Nanobody variants against a bacterial PemK/MazF family toxin

The binder covers a patch of strands, loops and a short helical stretch on a bacterial PemK/MazF family toxin, part of a type II toxin-antitoxin system. Much of the patch is hydrophobic, with arginine and lysine side chains among the nonpolar ones. The binder is a 117-residue nanobody (VHH). All structures and binding effects described here are computed predictions, not experimental findings.

Target sequence: MRRIVRGEVWIVDLGYQGKIRPCVVISQEPEDIDRDLRTVAPFTTQPRRSRFEVPLDVPALSREKSVVDAQNLMTTTSSKFLRKVGRLSGVQLDEVCAAARAWLEL

Starting binder sequence: QLQLVESGGGLVQAGGSMRLSCAASGFLDDDIIGWHRQAPGKQRELVAKIDGGVTSYDDSVKGRFTISRDNTKNTVYLQMNSLKVEDTAVYYCAAFRIRGMDFKAYWGQGTQVTVSS

Predicted complex (target, then binder):
């Protein structure tokens, strides 16, 4: 099973109309008995200052300020993950996950 | 500016085989290169890709389709065997150049594959 680790940033083919986006992995790695699925939060190029958006400063990954849309959680198979491009810090990952928890009321 | 031109499509009977070609003006070693298809009334979907010599396939085509790359000819192929009517679609060659979170997508014009029963 392909390693796609929580906190990593990947370019992911999200399917619909060939939409391809950088995404941060927020789910844990499945074991062999689990389904081959990962849940991600995509970066958006059209932020709207929602409380579920997380602005991140990731200069190793992007020249521009980056915003994660933690409301738009997507789950897909490992075959849709095109390339790992980086990894968030623990603090950054915590911020993304906190926004996702708030969105889901968990 | 990368240019991609597909060829090799046409009409084929179910159970048959067909090979698509995608000629490029120049691939980089780390380009992600693949084939997508769009059936009538459906969304375009990934069929197969090569990334750093590693191939991967959509489940619907595993064991029937094979993607390959000839770096000396800047060409990528899709060998399609055991074709089904469900494989009828326009097939597009695509390449993705990725630099961190920045990427560019390049698409060919598409080639029609029609599988008759």
């Amino acid at each position: 099973m392909r390693r796609i680790v929580r906190g990593e940033v990947w370019i992911v083919d999200l399917g619909y109309q060939g939409k391809i986006r950088p995404c941060v992995v927020i789910s844990q790695e499945p074991e062999d008995i689990d389904r081959d699925l990962r849940t991600v939060a995509p970066f958006t190029t059209q932020p709207r200052r929602s409380r579920f958006e997380v602005p991140l400063d990731v200069p190793a990954l992007s020249r521009e300020k980056s915003v994660v849309d933690a409301q738009n959680l997507m789950t897909t198979t490992s075959s849709k993950f095109l390339r790992k491009v980086g990894r968030l810090s623990g603090v950054q990952l915590d911020e993304v996950c906190a926004a996702a928890r708030a969105w889901l009321e968990l | 500016q990368l240019q991609l031109v597909e060829s090799g499509g046409g009409l084929v009977q179910a159970g048959g085989s067909m090979r698509l070609s995608c000629a490029a003006s120049g691939f980089l070693d780390d380009d992600i290169i693949g084939w997508h298809r769009q059936a009538p009334g459906k969304q375009r979907e990934l069929v197969a890709k090569i990334d750093g010599g590693v191939t991967s396939y959509d489940d619907s085509v595993k064991g029937r389709f094979t993607i390959s790359r000839d770096n000396t000819k800047n060409t990528v192929y899709l060998q399609m065997n055991s074709l089904k009517v469900e494989d009828t679609a326009v097939y597009y060659c695509a390449a993705f150049r990725i630099r961190g979170m920045d990427f560019k997508a390049y698409w060919g014009q598409g080639t029609q594959v029609t599988v008759s029963s």

Numbering is sequential along each chain and follows no antibody scheme. In the starting model, the binder's CDR1 and CDR2 meet target Leu82 and Arg83, while CDR3 lies across a nonpolar area that includes target Ile11, Ile20, Pro22, Phe43 and Leu61. Each step edits the binder and is compared with the parent, meaning the best design so far.

1. Introducing D58S+I98V is predicted to lower binding. In the parent, Asp58 only grazes target Lys80, while Ile98 in CDR3 rests against target Ile11 and Arg83. Serine removes a charge and valine trims a carbon, but the variant has no reliable pose to show which matters. The starting design remains the parent.

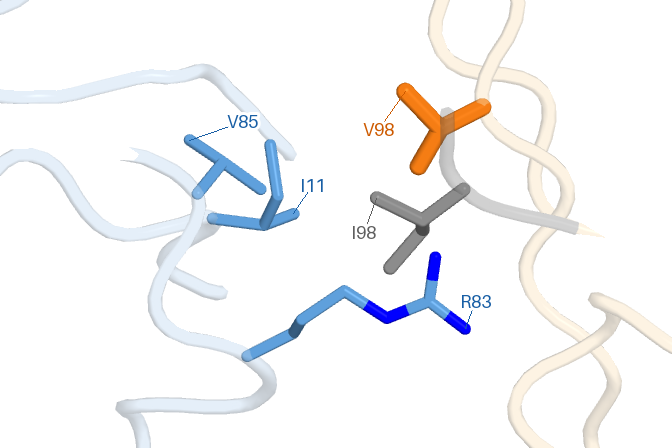
I98V beside target Ile11, Arg83 and Val85, with the old side chain in gray, the new one in orange and target residues in blue. Only one of the repeated predictions is pictured each time, with dashes for its possible hydrogen bonds; the description keeps to bonds found in a majority of the models.

2. There is reason to expect that D30K+M101S makes binding weaker. Binder Asp30 hydrogen-bonds through its backbone to target Arg83. Binder Met101 nestles among target Val9, Pro22, Phe43, Leu61 and Ser62, and shares a backbone hydrogen bond with Leu61. The variant cannot be placed with confidence, but serine probably leaves that hydrophobic site underfilled.

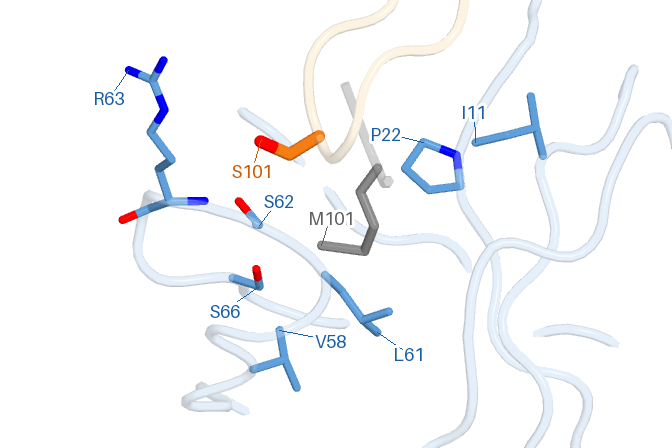
M101S laid onto the parent's pose, near target Pro22, Leu61 and Ser62.

3. Binding is modelled for I98R+F103S, and the pair hurts it. The parent's Ile98 covers target Ile11 and Arg83, and its Phe103 lies against target Ile20. The new contacts are uncertain. Arginine would bring positive charge close to Arg83, and serine offers little to a nonpolar surface, so either could contribute.

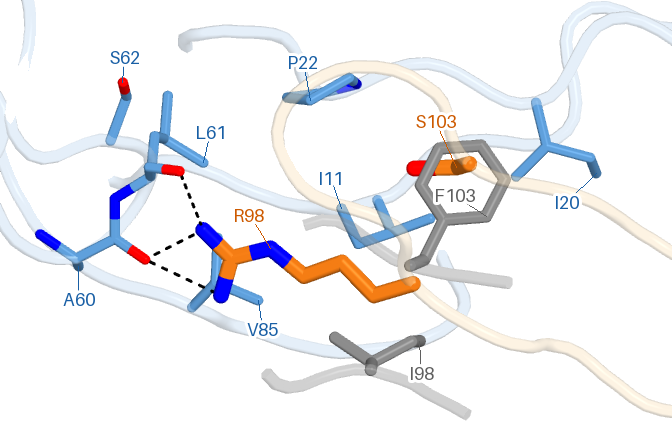
I98R+F103S with target Ile11, Ile20, Pro22 and Leu61.

4. Introducing I32D+G100I is expected to reduce binding. Ile32 in CDR1 sits against target Leu82 and Arg83, and Gly100 in CDR3 skims target Ile11, Leu61 and Val85. No dependable pose emerges. Burying a carboxylate against leucine may be costly, and isoleucine may crowd the loop where glycine fits.

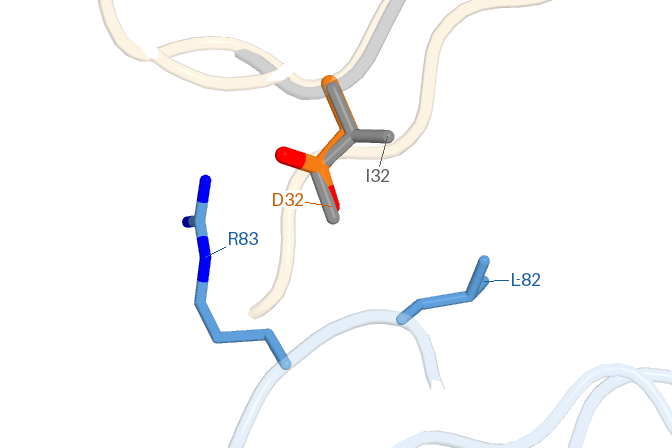
I32D laid onto the parent's pose, beside target Leu82 and Arg83.

5. Weaker binding is expected from F96M+M101V. In the parent, Phe96 touches target Ile20 and Met101 reaches toward target Pro22, Phe43 and Leu61. Both replacements are still hydrophobic, yet the variant's placement is unclear. Shape may matter here, since short, branched valine lacks the reach of methionine.

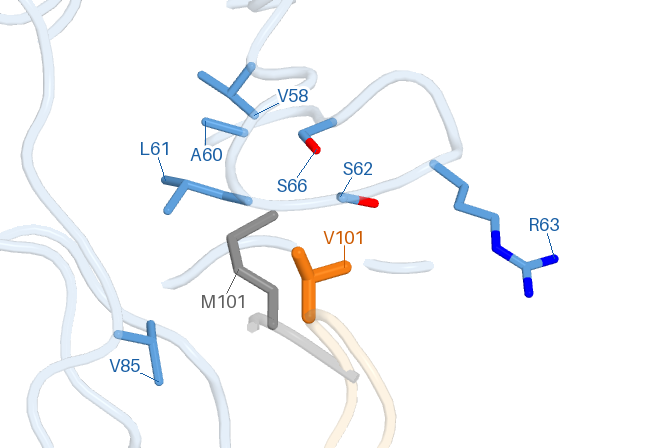
M101V laid onto the parent's pose, near target Ala60, Leu61 and Ser62.

6. I32D+F96E hurts binding when modelled. Binder Ile32 and Phe96 supply nonpolar contact to target Leu82 and Ile20 respectively. Acids at these positions would have to shed water to lie on the same side chains. That is a plausible penalty, although there is no trustworthy pose to confirm it.

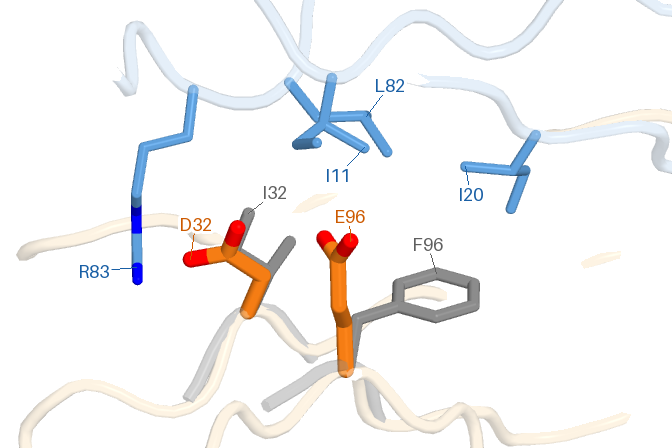
I32D+F96E laid onto the parent's pose, with target Ile11, Ile20, Leu82 and Arg83.

7. Introducing I32V+M101S lowers predicted binding. Valine shortens the binder side chain that meets target Leu82 and Arg83, and serine removes most of the one beside target Phe43 and Leu61. The resulting arrangement is unresolved. M101S also appears in step 2, which casts suspicion on it, but neither step tests it alone.

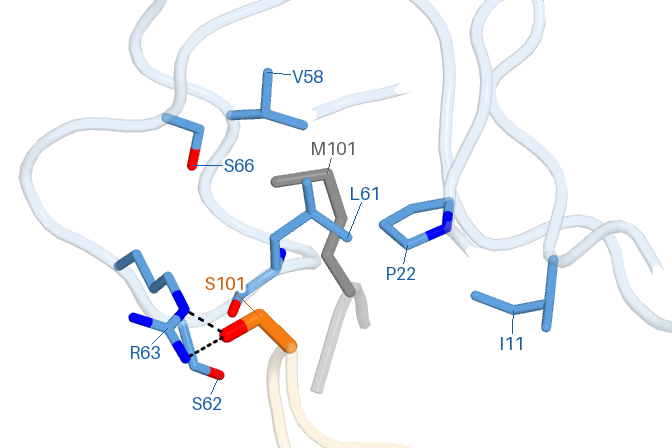
M101S with target Ile11, Pro22, Leu61 and Ser62.

8. There is reason to expect that K49L+M101D weakens binding. Lys49 in CDR2 leans on target Leu82 and lies close to the like charge of target Arg2. Leucine would remove that repulsion, but any benefit may be outweighed by putting aspartate into the hydrophobic site of binder Met101. The model gives no firm placement.

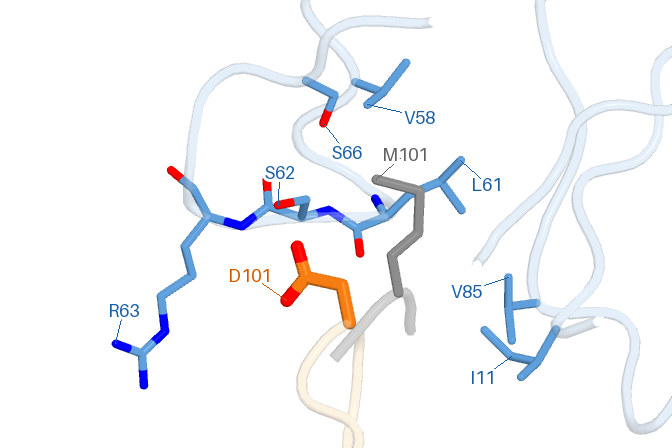
M101D laid onto the parent's pose, near target Ile11, Leu61 and Ser62.

9. Binding is computed for D51L+I98Y, and it suffers. Asp51 in CDR2 forms a salt bridge with target Arg83, which leucine cannot make. Tyrosine is also much bulkier than the binder isoleucine that fits against target Ile11 and Arg83. With the pose in doubt, lost charge pairing and crowding both remain possible causes.

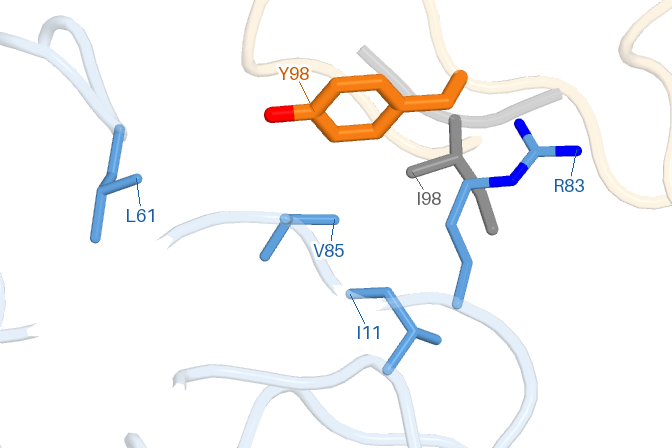
I98Y laid onto the parent's pose, with target Ile11, Leu61, Arg83 and Val85.

10. Introducing D30N+F103R is predicted to weaken binding. Binder Asp30 bonds to target Arg83 through its backbone, which asparagine could do as well. The more drastic change swaps the ring lying on target Ile20 for a charged group, probably a poor match. The variant's own contacts cannot be established.

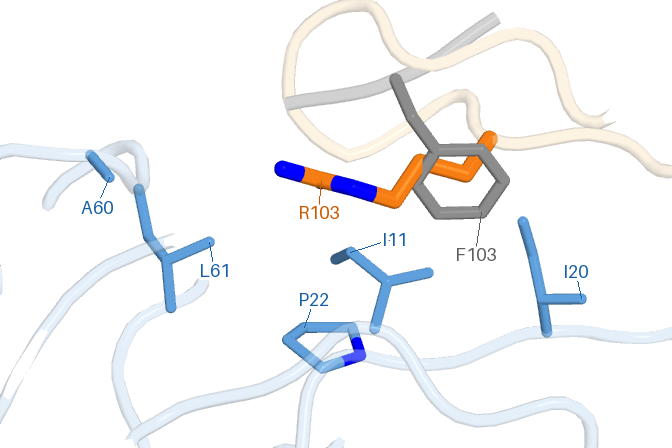
F103R with target Ile11, Ile20, Pro22 and Leu61.

11. K49G+D51W is expected to make binding weaker. Glycine removes the binder side chain that rests on target Leu82, and tryptophan replaces the acidic partner of target Arg83 with a large neutral ring. No convincing pose results. As in step 8, removing the charge near target Arg2 does not rescue the pair.

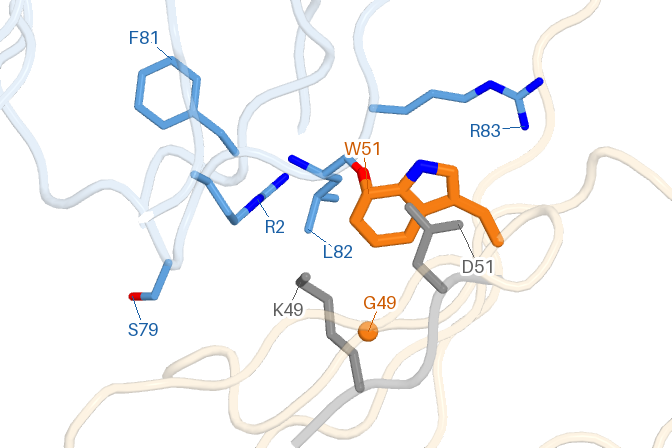
K49G+D51W with target Arg2, Leu82 and Arg83.

12. Modelling D31K+F96G shows a loss of binding. Binder Asp31 has no lasting contact with the target, whereas Phe96 covers target Ile20. Glycine gives up that cover and may loosen CDR3. The variant settles into no clear position, and an effect of the charge reversal cannot be excluded.

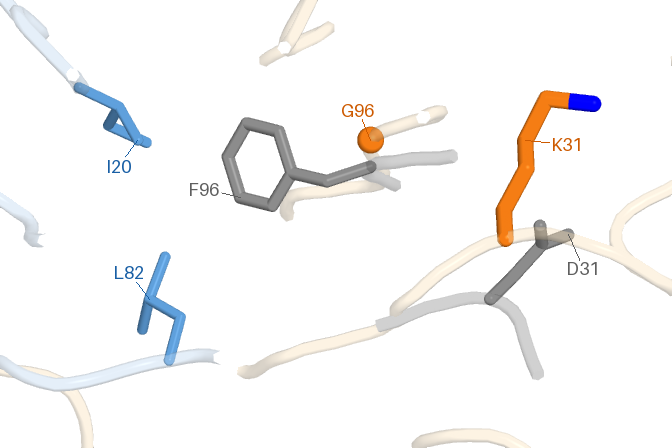
D31K+F96G with target Ile20 and Leu82.

13. Introducing D30E+I98T is expected to lower binding. Glutamate keeps the charge of binder Asp30 near target Arg83, while threonine puts a hydroxyl where binder Ile98 meets target Ile11. Added polarity may be unwelcome there, but without a reliable pose the contacts do not settle why these modest edits fare worse.

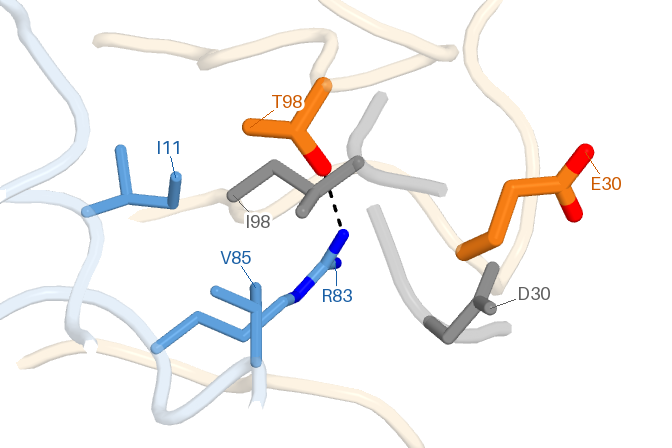
D30E+I98T with target Ile11, Arg83 and Val85.

14. There is reason to expect weaker binding with D30Y+I32M. Both edits fall in CDR1, where the parent meets target Leu82 and Arg83. Tyrosine removes a negative charge near the arginine, and methionine is longer and more flexible than isoleucine. Either might disturb the fit, though the new geometry is uncertain.

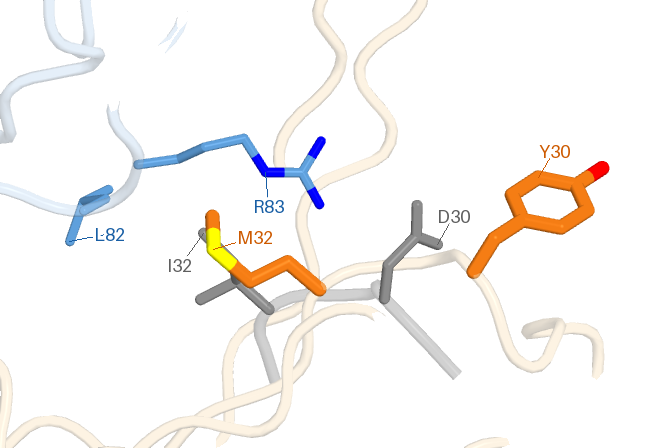
D30Y+I32M with target Leu82 and Arg83.

15. Binding is modelled for D30K+D51W, which hurts it. The pair removes both binder acids that engage target Arg83, including its salt-bridge partner, and adds a positive charge. A poorer electrostatic match is a reasonable inference, although the complex is not confidently placed. The starting design is still the parent.

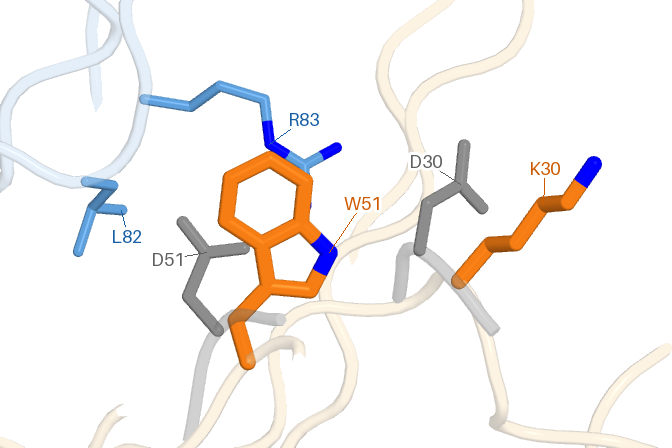
D30K+D51W laid onto the parent's pose, beside target Leu82 and Arg83.

16. Introducing G52R+F103I is predicted to raise binding greatly. Where binder Phe103 lies on target Ile20, Ile103 settles against target Ile11 and Pro22, suggesting that a branched aliphatic side chain suits this spot. Binder Leu46, in the framework, gains packing and a backbone hydrogen bond with target Lys80. Binder Gly52 has no steady contact, and Arg52 sits near the like charge of target Arg83, which does not explain a gain. Neither edit is tested alone, and both pass into the new parent.

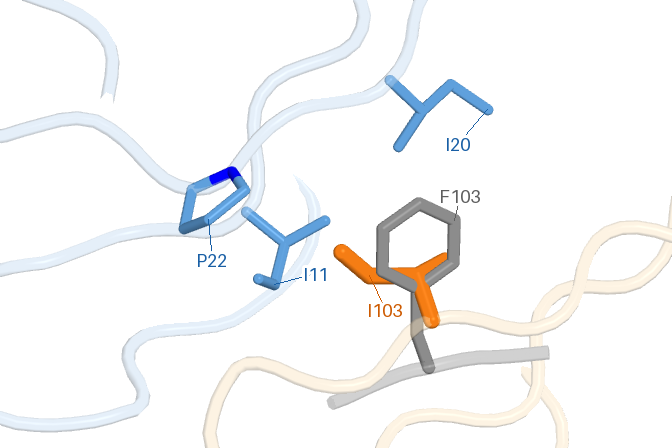
F103I with target Ile11, Ile20 and Pro22.

17. There is reason to expect that F96Y+M101G makes binding weaker. Binder Tyr96 keeps the contacts that Phe96 has in this parent, with target Ile20 and Leu82. Gly101 only brushes target Pro22, Leu61 and Lys65, giving up methionine's packing and the backbone hydrogen bond to Leu61, which is the likelier cost. The binder shifts, so that its Lys49 bonds to the backbone of target Leu82 and its Arg52 lies against target Arg83. Meanwhile binder His36 loses a hydrogen bond to target Asp13, and binder Leu46 lets go of target Lys80. The parent is kept.

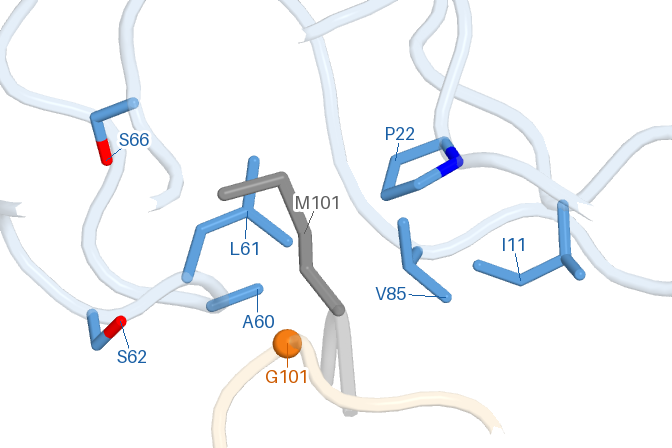
M101G with target Pro22, Ala60, Leu61 and Ser62.

18. Binding is computed for F96I+I98V, and the pair helps it. Binder Ile96 still touches target Ile20 and Leu82, while Val98 keeps target Ile11 but no longer reaches Arg83. The pose shifts, and hydrogen bonds form from the backbone of binder Arg44 to target Lys80, between the backbones of binder Leu46 and target Ser79, and from binder Lys49 to the backbone of target Leu82. Binder His36 and Leu46 lose their contacts with target Asp13 and Lys80 respectively. The smaller side chains may let the binder seat differently. I98V also belongs to the losing pair of step 1, so its effect may depend on its surroundings. This variant becomes the parent.

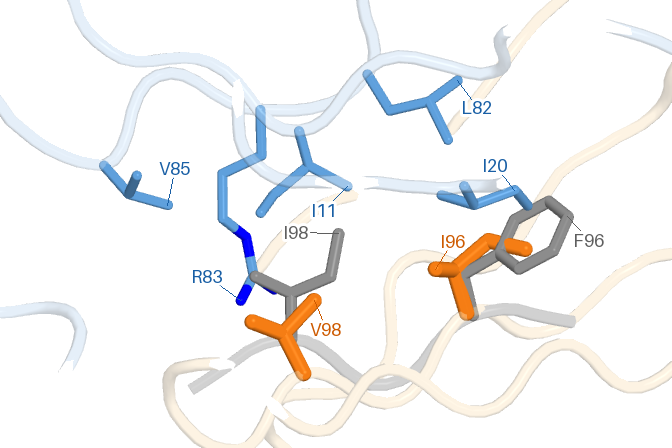
F96I+I98V with target Ile11, Ile20, Leu82 and Arg83.

19. Introducing I32L+D51G is predicted to lower binding sharply. Binder Leu32 lies against target Leu82 and Arg83 just as isoleucine does. Gly51, however, loses the salt bridge to Arg83 and makes no lasting contact in its place. That is the likelier cause, though the edits are not separated, and neither is kept.

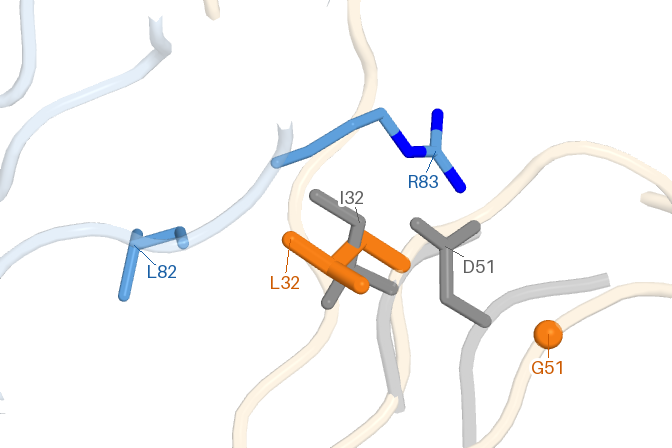
I32L+D51G with target Leu82 and Arg83.

The best design overall is the variant from step 18. It carries G52R+F96I+I98V+F103I, has a confidently modelled interface, and is predicted to bind far better than the start.

Final binder sequence: QLQLVESGGGLVQAGGSMRLSCAASGFLDDDIIGWHRQAPGKQRELVAKIDRGVTSYDDSVKGRFTISRDNTKNTVYLQMNSLKVEDTAVYYCAAIRVRGMDIKAYWGQGTQVTVSS

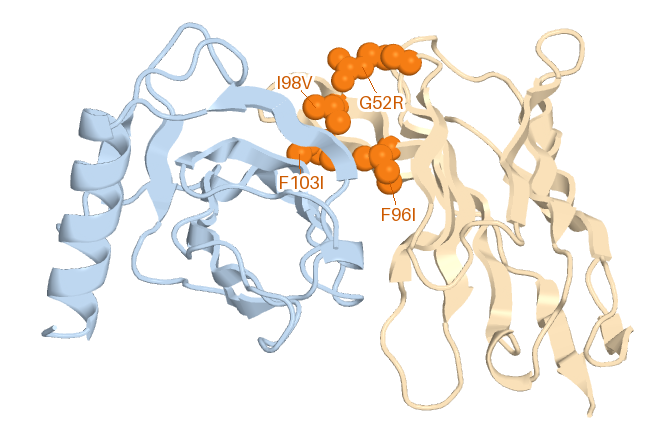
The whole final complex, with the target in pale blue, the binder in pale orange and the side chains that differ from the start as orange spheres.

Against this target, the predictions favor aliphatic side chains in CDR3. Binder Ile96 covers target Ile20 and Leu82, binder Val98 meets target Ile11, and binder Ile103 spans target Ile11, Ile20, Arg21 and Pro22. Position 101 appears to need a long nonpolar side chain: methionine reaches target Phe43 and Leu61, and every pair that replaces it fares worse.

Around target Leu82 and Arg83, the favored binder has isoleucine at 32, a salt-bridging aspartate at 51 and a backbone hydrogen bond from Asp30. Its Lys49 and Arg52 are accommodated despite nearby positive charges. The framework contributes too: binder Arg44 forms a salt bridge with target Asp13, and binder Leu46 and Asp59 hydrogen-bond to the backbones of target Ser79 and Met1 respectively.

Because all edits come in pairs, preferences at single positions are inferences. With that limit, the predictions argue against charged or polar side chains at binder positions 32, 96, 98, 101 and 103, against glycine at 96 or 101, and against removing the acid at 51.